Student: The target is large ribosomal subunit protein uL29c from Phaeophyceae, or possibly one domain of it: MSLPKIDEITMLTQGELEDEILNVKKELFRLRLRRGTKQSFKSHQIKHSKHRLAQLLMIKNSQK

The starting nanobody, numbered sequentially along its chain, is: QVQLQESGGGSVQAGGSLKLSCAASGRTSGIRTMGWFRQAPGQDREFVATIRRNGVTMYADSVKGRFTISRDNAKNTGYLQMNSLKPEDTAVYYCAARPFYIGFGPDEIDYWGQGTQVTVSS

Co-folded model of the target and the binder:
Amino acid sequence: MSLPKIDEITMLTQGELEDEILNVKKELFRLRLRRGTKQSFKSHQIKHSKHRLAQLLMIKNSQK
Amino acid sequence: QVQLQESGGGSVQAGGSLKLSCAASGRTSGIRTMGWFRQAPGQDREFVATIRRNGVTMYADSVKGRFTISRDNAKNTGYLQMNSLKPEDTAVYYCAARPFYIGFGPDEIDYWGQGTQVTVSS
């Protein structure tokens, strides 16, 4: 599984960055809910999404 | 639950043009990025182009200047205009979509179409 390059994140507009942060947070919530309900689940998806969120927040903080 | 349906594929002589369409249905309001991949026989699926909900585009080097991606958000439909087609453009073209702005590798795609055949003869 490949992670996005930091260049892709820095090319987002401010609105896109905020929307993406919210959307990744929603995805983390959905993945955690699936784990608790014993539905189909791939554990690396949570790790990937946490990393994506950290990258997005890092860029958000550096731009403001 | 998003379904993607491609159309517009077919056969054309080199130098010709085709326009592919991808109609999205289901929970389409969450789609942030739409795009196209293609796969020739015996090859891996290859990125062609992407378009974000706000119209920002990215193209593979092999198609820049010849292909144009667009989307109609009101119709939940994406388009790929393919001009100056070459025999090496022959492939099954797949529509792809995801609910995120970044990350459009083939292993990151959330929704795929069934594919439409494009054949370019010399």

Tutor: Every structure and outcome here is a computed prediction, with no lab measurement behind it.

Student: In the first round, do the nanobody mutations R53->Y and F100->Y give the target a stronger partner?

Tutor: No, a weaker one is predicted. R53 in CDR2 forms a salt bridge with target D19, and F100 in CDR3 rests against target E20, N23, V24 and E27. The variant has no reliable pose. Tyrosine cannot replace arginine's charge, but either mutation could be responsible, and we keep the starting design.

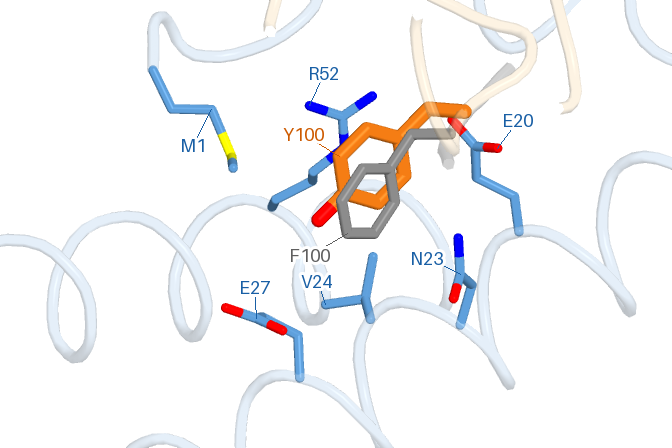
Binder F100->Y near target E20, N23, V24 and E27, with the old side chain gray, the new one orange and target residues blue. Dashes in these pictures mark polar contacts in a single prediction; some don't hold up in repeat predictions, and the text doesn't count them.

Student: Does the I102->R variant still hold onto the target as well?

Tutor: No, it is predicted to hold less well. I102 in CDR3 nestles against target P4, E8, I9 and L12, and its backbone hydrogen-bonds to E20. With arginine, the placement becomes uncertain. This largely nonpolar patch probably accommodates a long, charged side chain poorly.

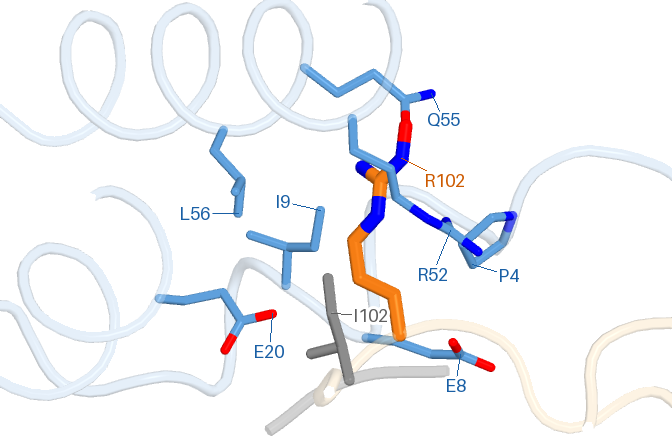
Binder I102->R near target P4, E8, I9 and E20.

Student: With N54->Y and P99->K, would the binder hold on more firmly?

Tutor: Yes, more firmly in the prediction. In CDR2, position 54 trades a hydrogen bond to target E16 for ring packing against it. In CDR3, K99 keeps proline's backbone hydrogen bond to target N23, though it brings a positive charge near target R30. The packing may help, but neither mutation is tested alone. Both enter the working design.

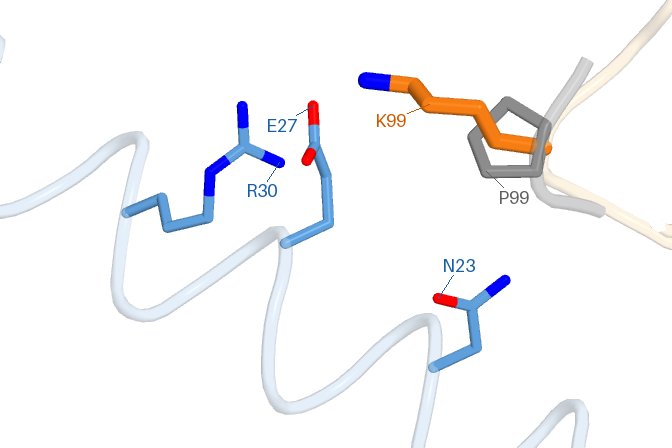
Binder P99->K near target N23, E27 and R30.

Student: Do F100->L and Y101->R make a stronger partner than that working design?

Tutor: No, a far weaker one is expected, with no dependable pose. Besides replacing F100's ring, this removes that of Y101, which lies against target L12, E16, D19 and E20. Y101 also hydrogen-bonds to D19 and, through its backbone, to E20. Disturbing both CDR3 neighbours may cost too much fitted surface.

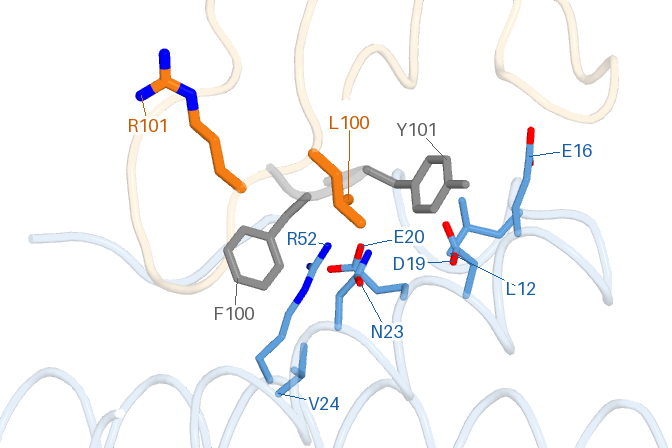
Binder F100->L and Y101->R near target L12, E16, D19, E20, N23 and V24.

Student: Does the hold survive Y54->S together with F100->G?

Tutor: No, the predicted hold is far poorer. The rings that cover target E16 and the stretch from E20 to E27 both go, and no clear binding arrangement emerges. This pair alone cannot tell us which loss matters.

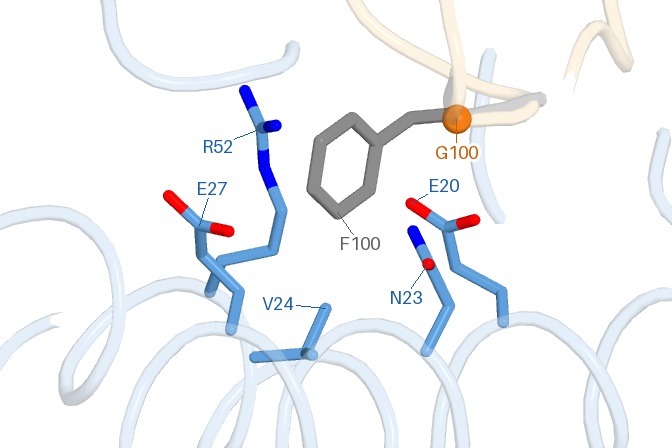
Binder F100->G near target E20, N23, V24 and E27.

Student: Would R98->W grip the target more firmly?

Tutor: No, less firmly, as modelled. Binder R98 in CDR3 sits near target R52, so removing that like charge might seem helpful. Yet tryptophan leaves the pose unresolved, and the contacts don't explain why.

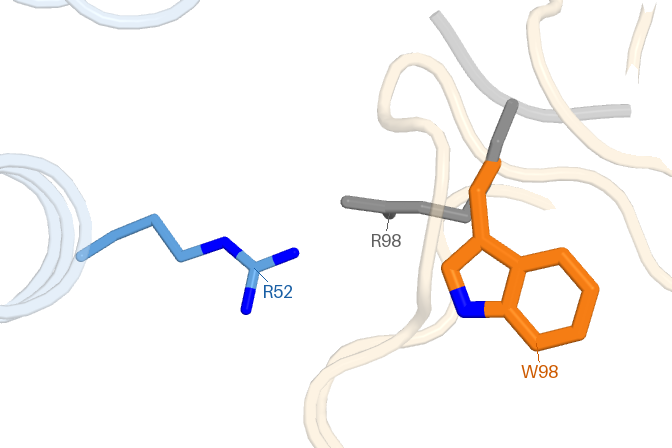
Binder R98->W near target R52.

Student: Does F100->G by itself give the target a stronger partner?

Tutor: No, the predicted partner is far weaker, again without a trustworthy pose. So this mutation does harm even with Y54 intact. Glycine offers no side chain to target E20, N23, V24 or E27, and it may also loosen the loop.

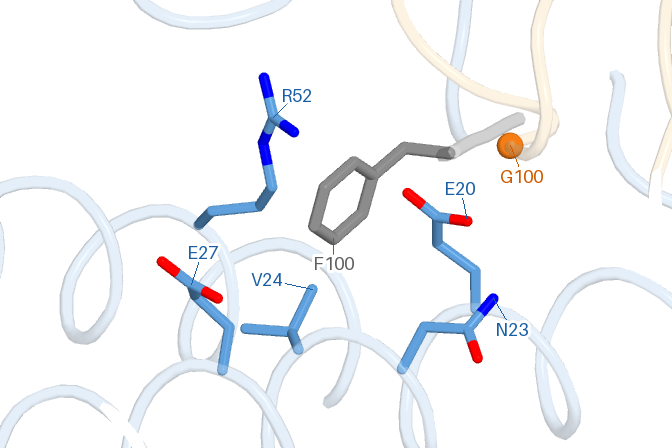
Binder F100->G alone, near target E20, N23, V24 and E27.

Student: Does a variant with F100->T and Y101->K hold on as well as the working design?

Tutor: No, it is computed to hold far less well, and its position is uncertain. Lysine might seem suited to the acidic target residues around Y101, but it lacks the ring's flat packing surface. Threonine's share of the loss can't be separated out.

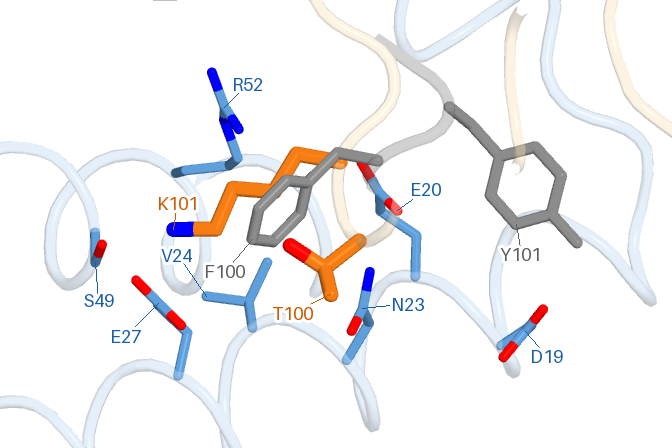
Binder F100->T and Y101->K, laid onto the earlier design's pose, near target D19, E20, N23 and V24.

Student: Would the binder hold more firmly with F100->S?

Tutor: Yes, far more firmly by prediction. Serine replaces the ring's packing with a hydrogen bond to target E20, and the pose shifts. Binder R32 gains a hydrogen bond to N23, binder R52 now lies against E16, and I102 reaches target K5. Binder R52 loses its hydrogen bonds to the backbone of target E8 and M11, while K99 is no longer close to target R30.

Since glycine fares badly, small size alone is not the explanation. A compact side chain with a hydroxyl probably lets the loop settle differently while anchoring it. S100 joins the working design.

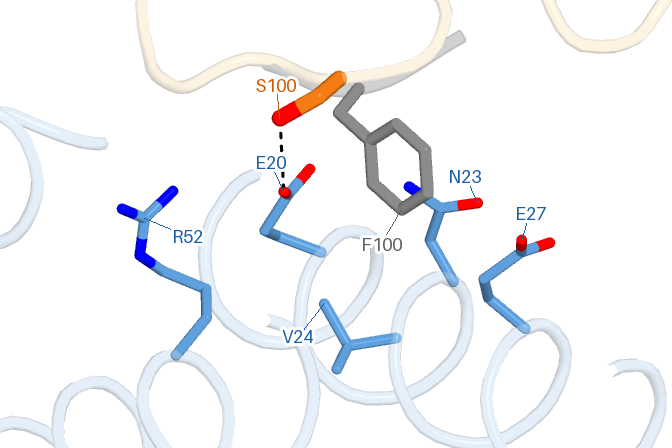
Binder F100->S near target E20, N23, V24 and E27.

Student: In this new working design, does Y101->R make a stronger partner?

Tutor: No, a far weaker one is predicted, with no convincing pose. This time the mutation stands alone. Despite target E16, D19 and E20 nearby, positive charge apparently cannot replace a ring that packs against them and L12 while hydrogen-bonding to D19.

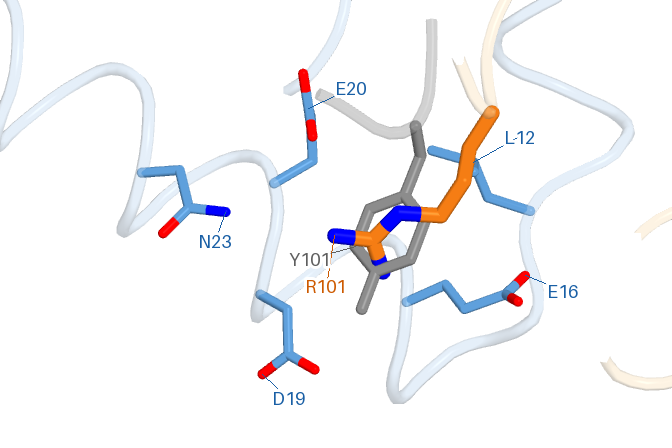
Binder Y101->R near target L12, E16, D19, E20 and N23.

Student: Does R32->K hold on as well as before?

Tutor: No, far less well in the model. R32 in CDR1 makes a salt bridge with target D19, and both hydrogen-bonds to and leans on N23. Lysine keeps only the salt bridge. Arginine's broad, branched tip seems necessary to engage both residues at once.

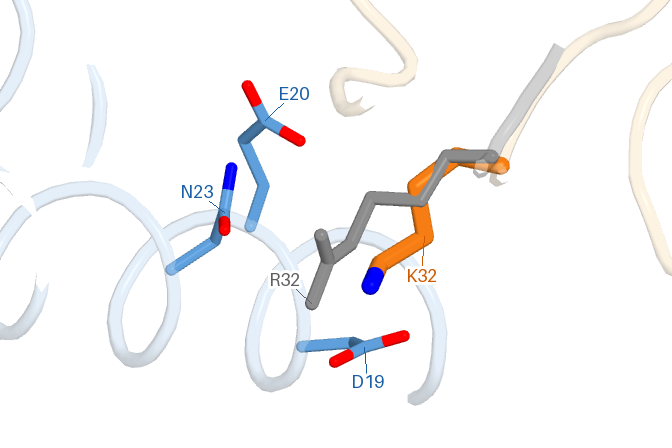
Binder R32->K near target D19, E20 and N23.

Student: Would S100->Y make the grip firmer?

Tutor: No, the expected grip is far weaker. Tyrosine packs against target E20, N23 and V24, but serine's hydrogen bond to E20 is gone. R32 also loses its hydrogen bond to N23, and I102 its packing with target K5 and E20. The bulky ring appears to undo much of the improved fit, despite carrying a hydroxyl.

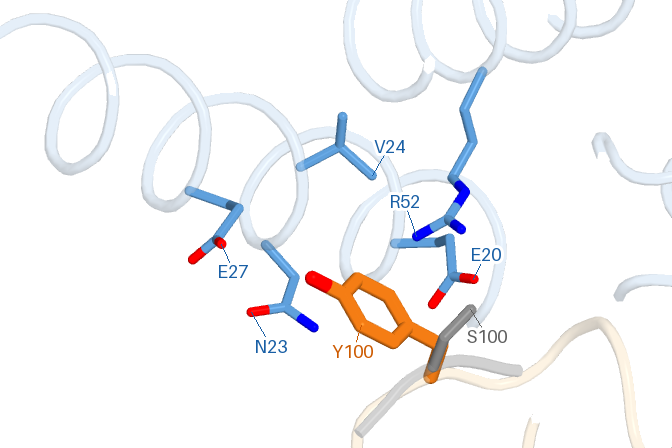
Binder S100->Y near target E20, N23, V24 and E27.

Student: Do V56->M and S100->T give the target a stronger partner?

Tutor: No, a far weaker one is computed, and no pose is well supported. V56 in CDR2 only grazes target E16, while S100 bonds to E20. Threonine keeps a hydroxyl, but its extra methyl might crowd the site. Methionine could also be responsible.

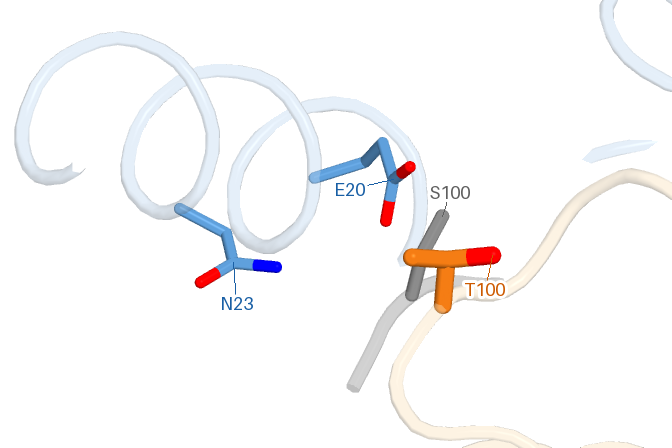
Binder S100->T near target E20 and N23.

Student: Does the R53->E variant keep its hold?

Tutor: No, it is predicted to hold far less well, with no settled placement. The mutation replaces the salt bridge partner of target D19 with another acid, probably turning attraction into repulsion.

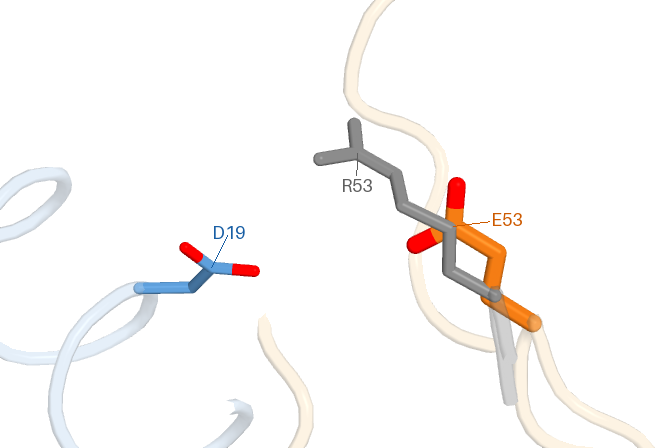
Binder R53->E near target D19.

Student: With V56->A and Y101->V, would the binder hold more firmly?

Tutor: No, far less firmly in the prediction, and the pose is unreliable. Valine has neither Y101's reach across target L12, E16, D19 and E20 nor its hydroxyl. That seems a likelier cause than trimming V56's marginal contact, though the two aren't separated.

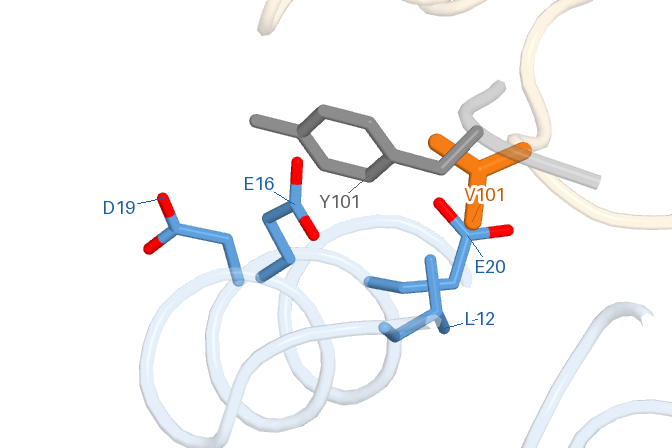
Binder Y101->V near target L12, E16, D19 and E20.

Student: Do binder R52->N and S100->A make a stronger partner?

Tutor: No, a far weaker one is expected, without a credible pose. Short, neutral asparagine cannot reproduce this CDR2 arginine's salt bridge with target E16, and alanine lacks the hydroxyl that bonds to E20. Either loss could matter.

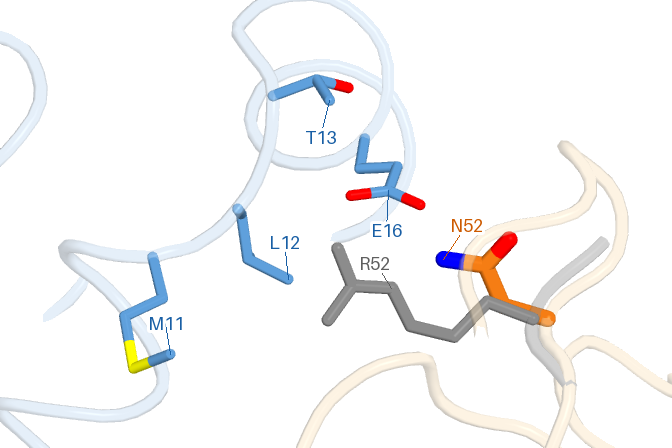
Binder R52->N, laid onto the earlier design's pose, near target M11, L12, T13 and E16.

Student: Does K99->N hold on as well as the working design?

Tutor: Yes, about as well, as modelled. Both residues hydrogen-bond to target N23 through the backbone, which probably explains why the side chain matters little. The working design keeps K99.

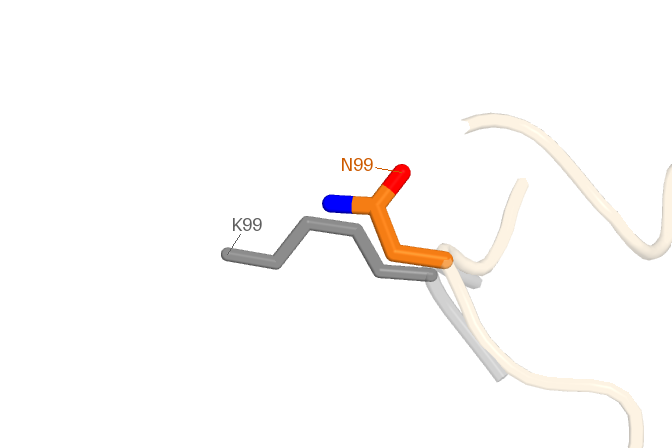
Binder K99->N, with no target residue close enough to be drawn.

Student: Which design comes out best overall?

Tutor: The one carrying N54->Y, P99->K and F100->S. It is predicted to bind far better than the start, although confidence in its interface is only moderate. Its sequence is: QVQLQESGGGSVQAGGSLKLSCAASGRTSGIRTMGWFRQAPGQDREFVATIRRYGVTMYADSVKGRFTISRDNAKNTGYLQMNSLKPEDTAVYYCAARKSYIGFGPDEIDYWGQGTQVTVSS

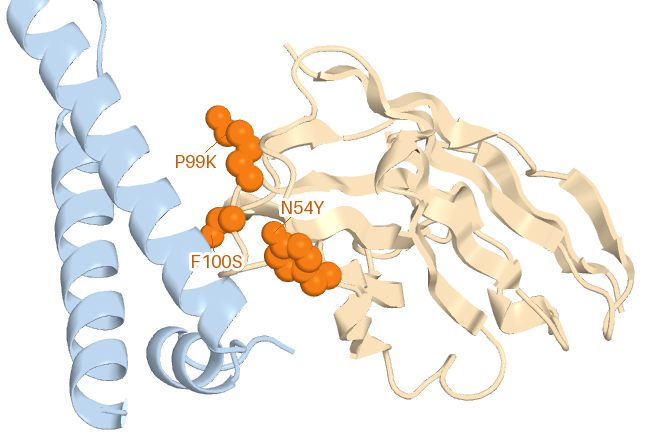
The final complex, with the target pale blue, the binder pale orange and side chains that differ from the start as orange spheres.

Student: What does this target want from a binder?

Tutor: The predictions favor arginines facing its acidic helix: binder R32 and R53 at target D19, with R32 also engaging N23, and binder R52 at E16. In CDR3, they favor a small serine at 100 bonding to target E20, tyrosine at 101 for packing and a hydrogen bond to D19, and nonpolar isoleucine at 102 against target I9 and L12. Around these, the binder's G103 backbone bonds to target E8 and its E108 pairs with K5, though neither is tested. Position 99 accepts lysine or asparagine.

They disfavor an acid at 53, lysine at 32, tryptophan at 98, and glycine or a bulky ring in place of S100. They also disfavor arginine at 101 or 102, where fit appears to count for more than a charge that matches the nearby acids.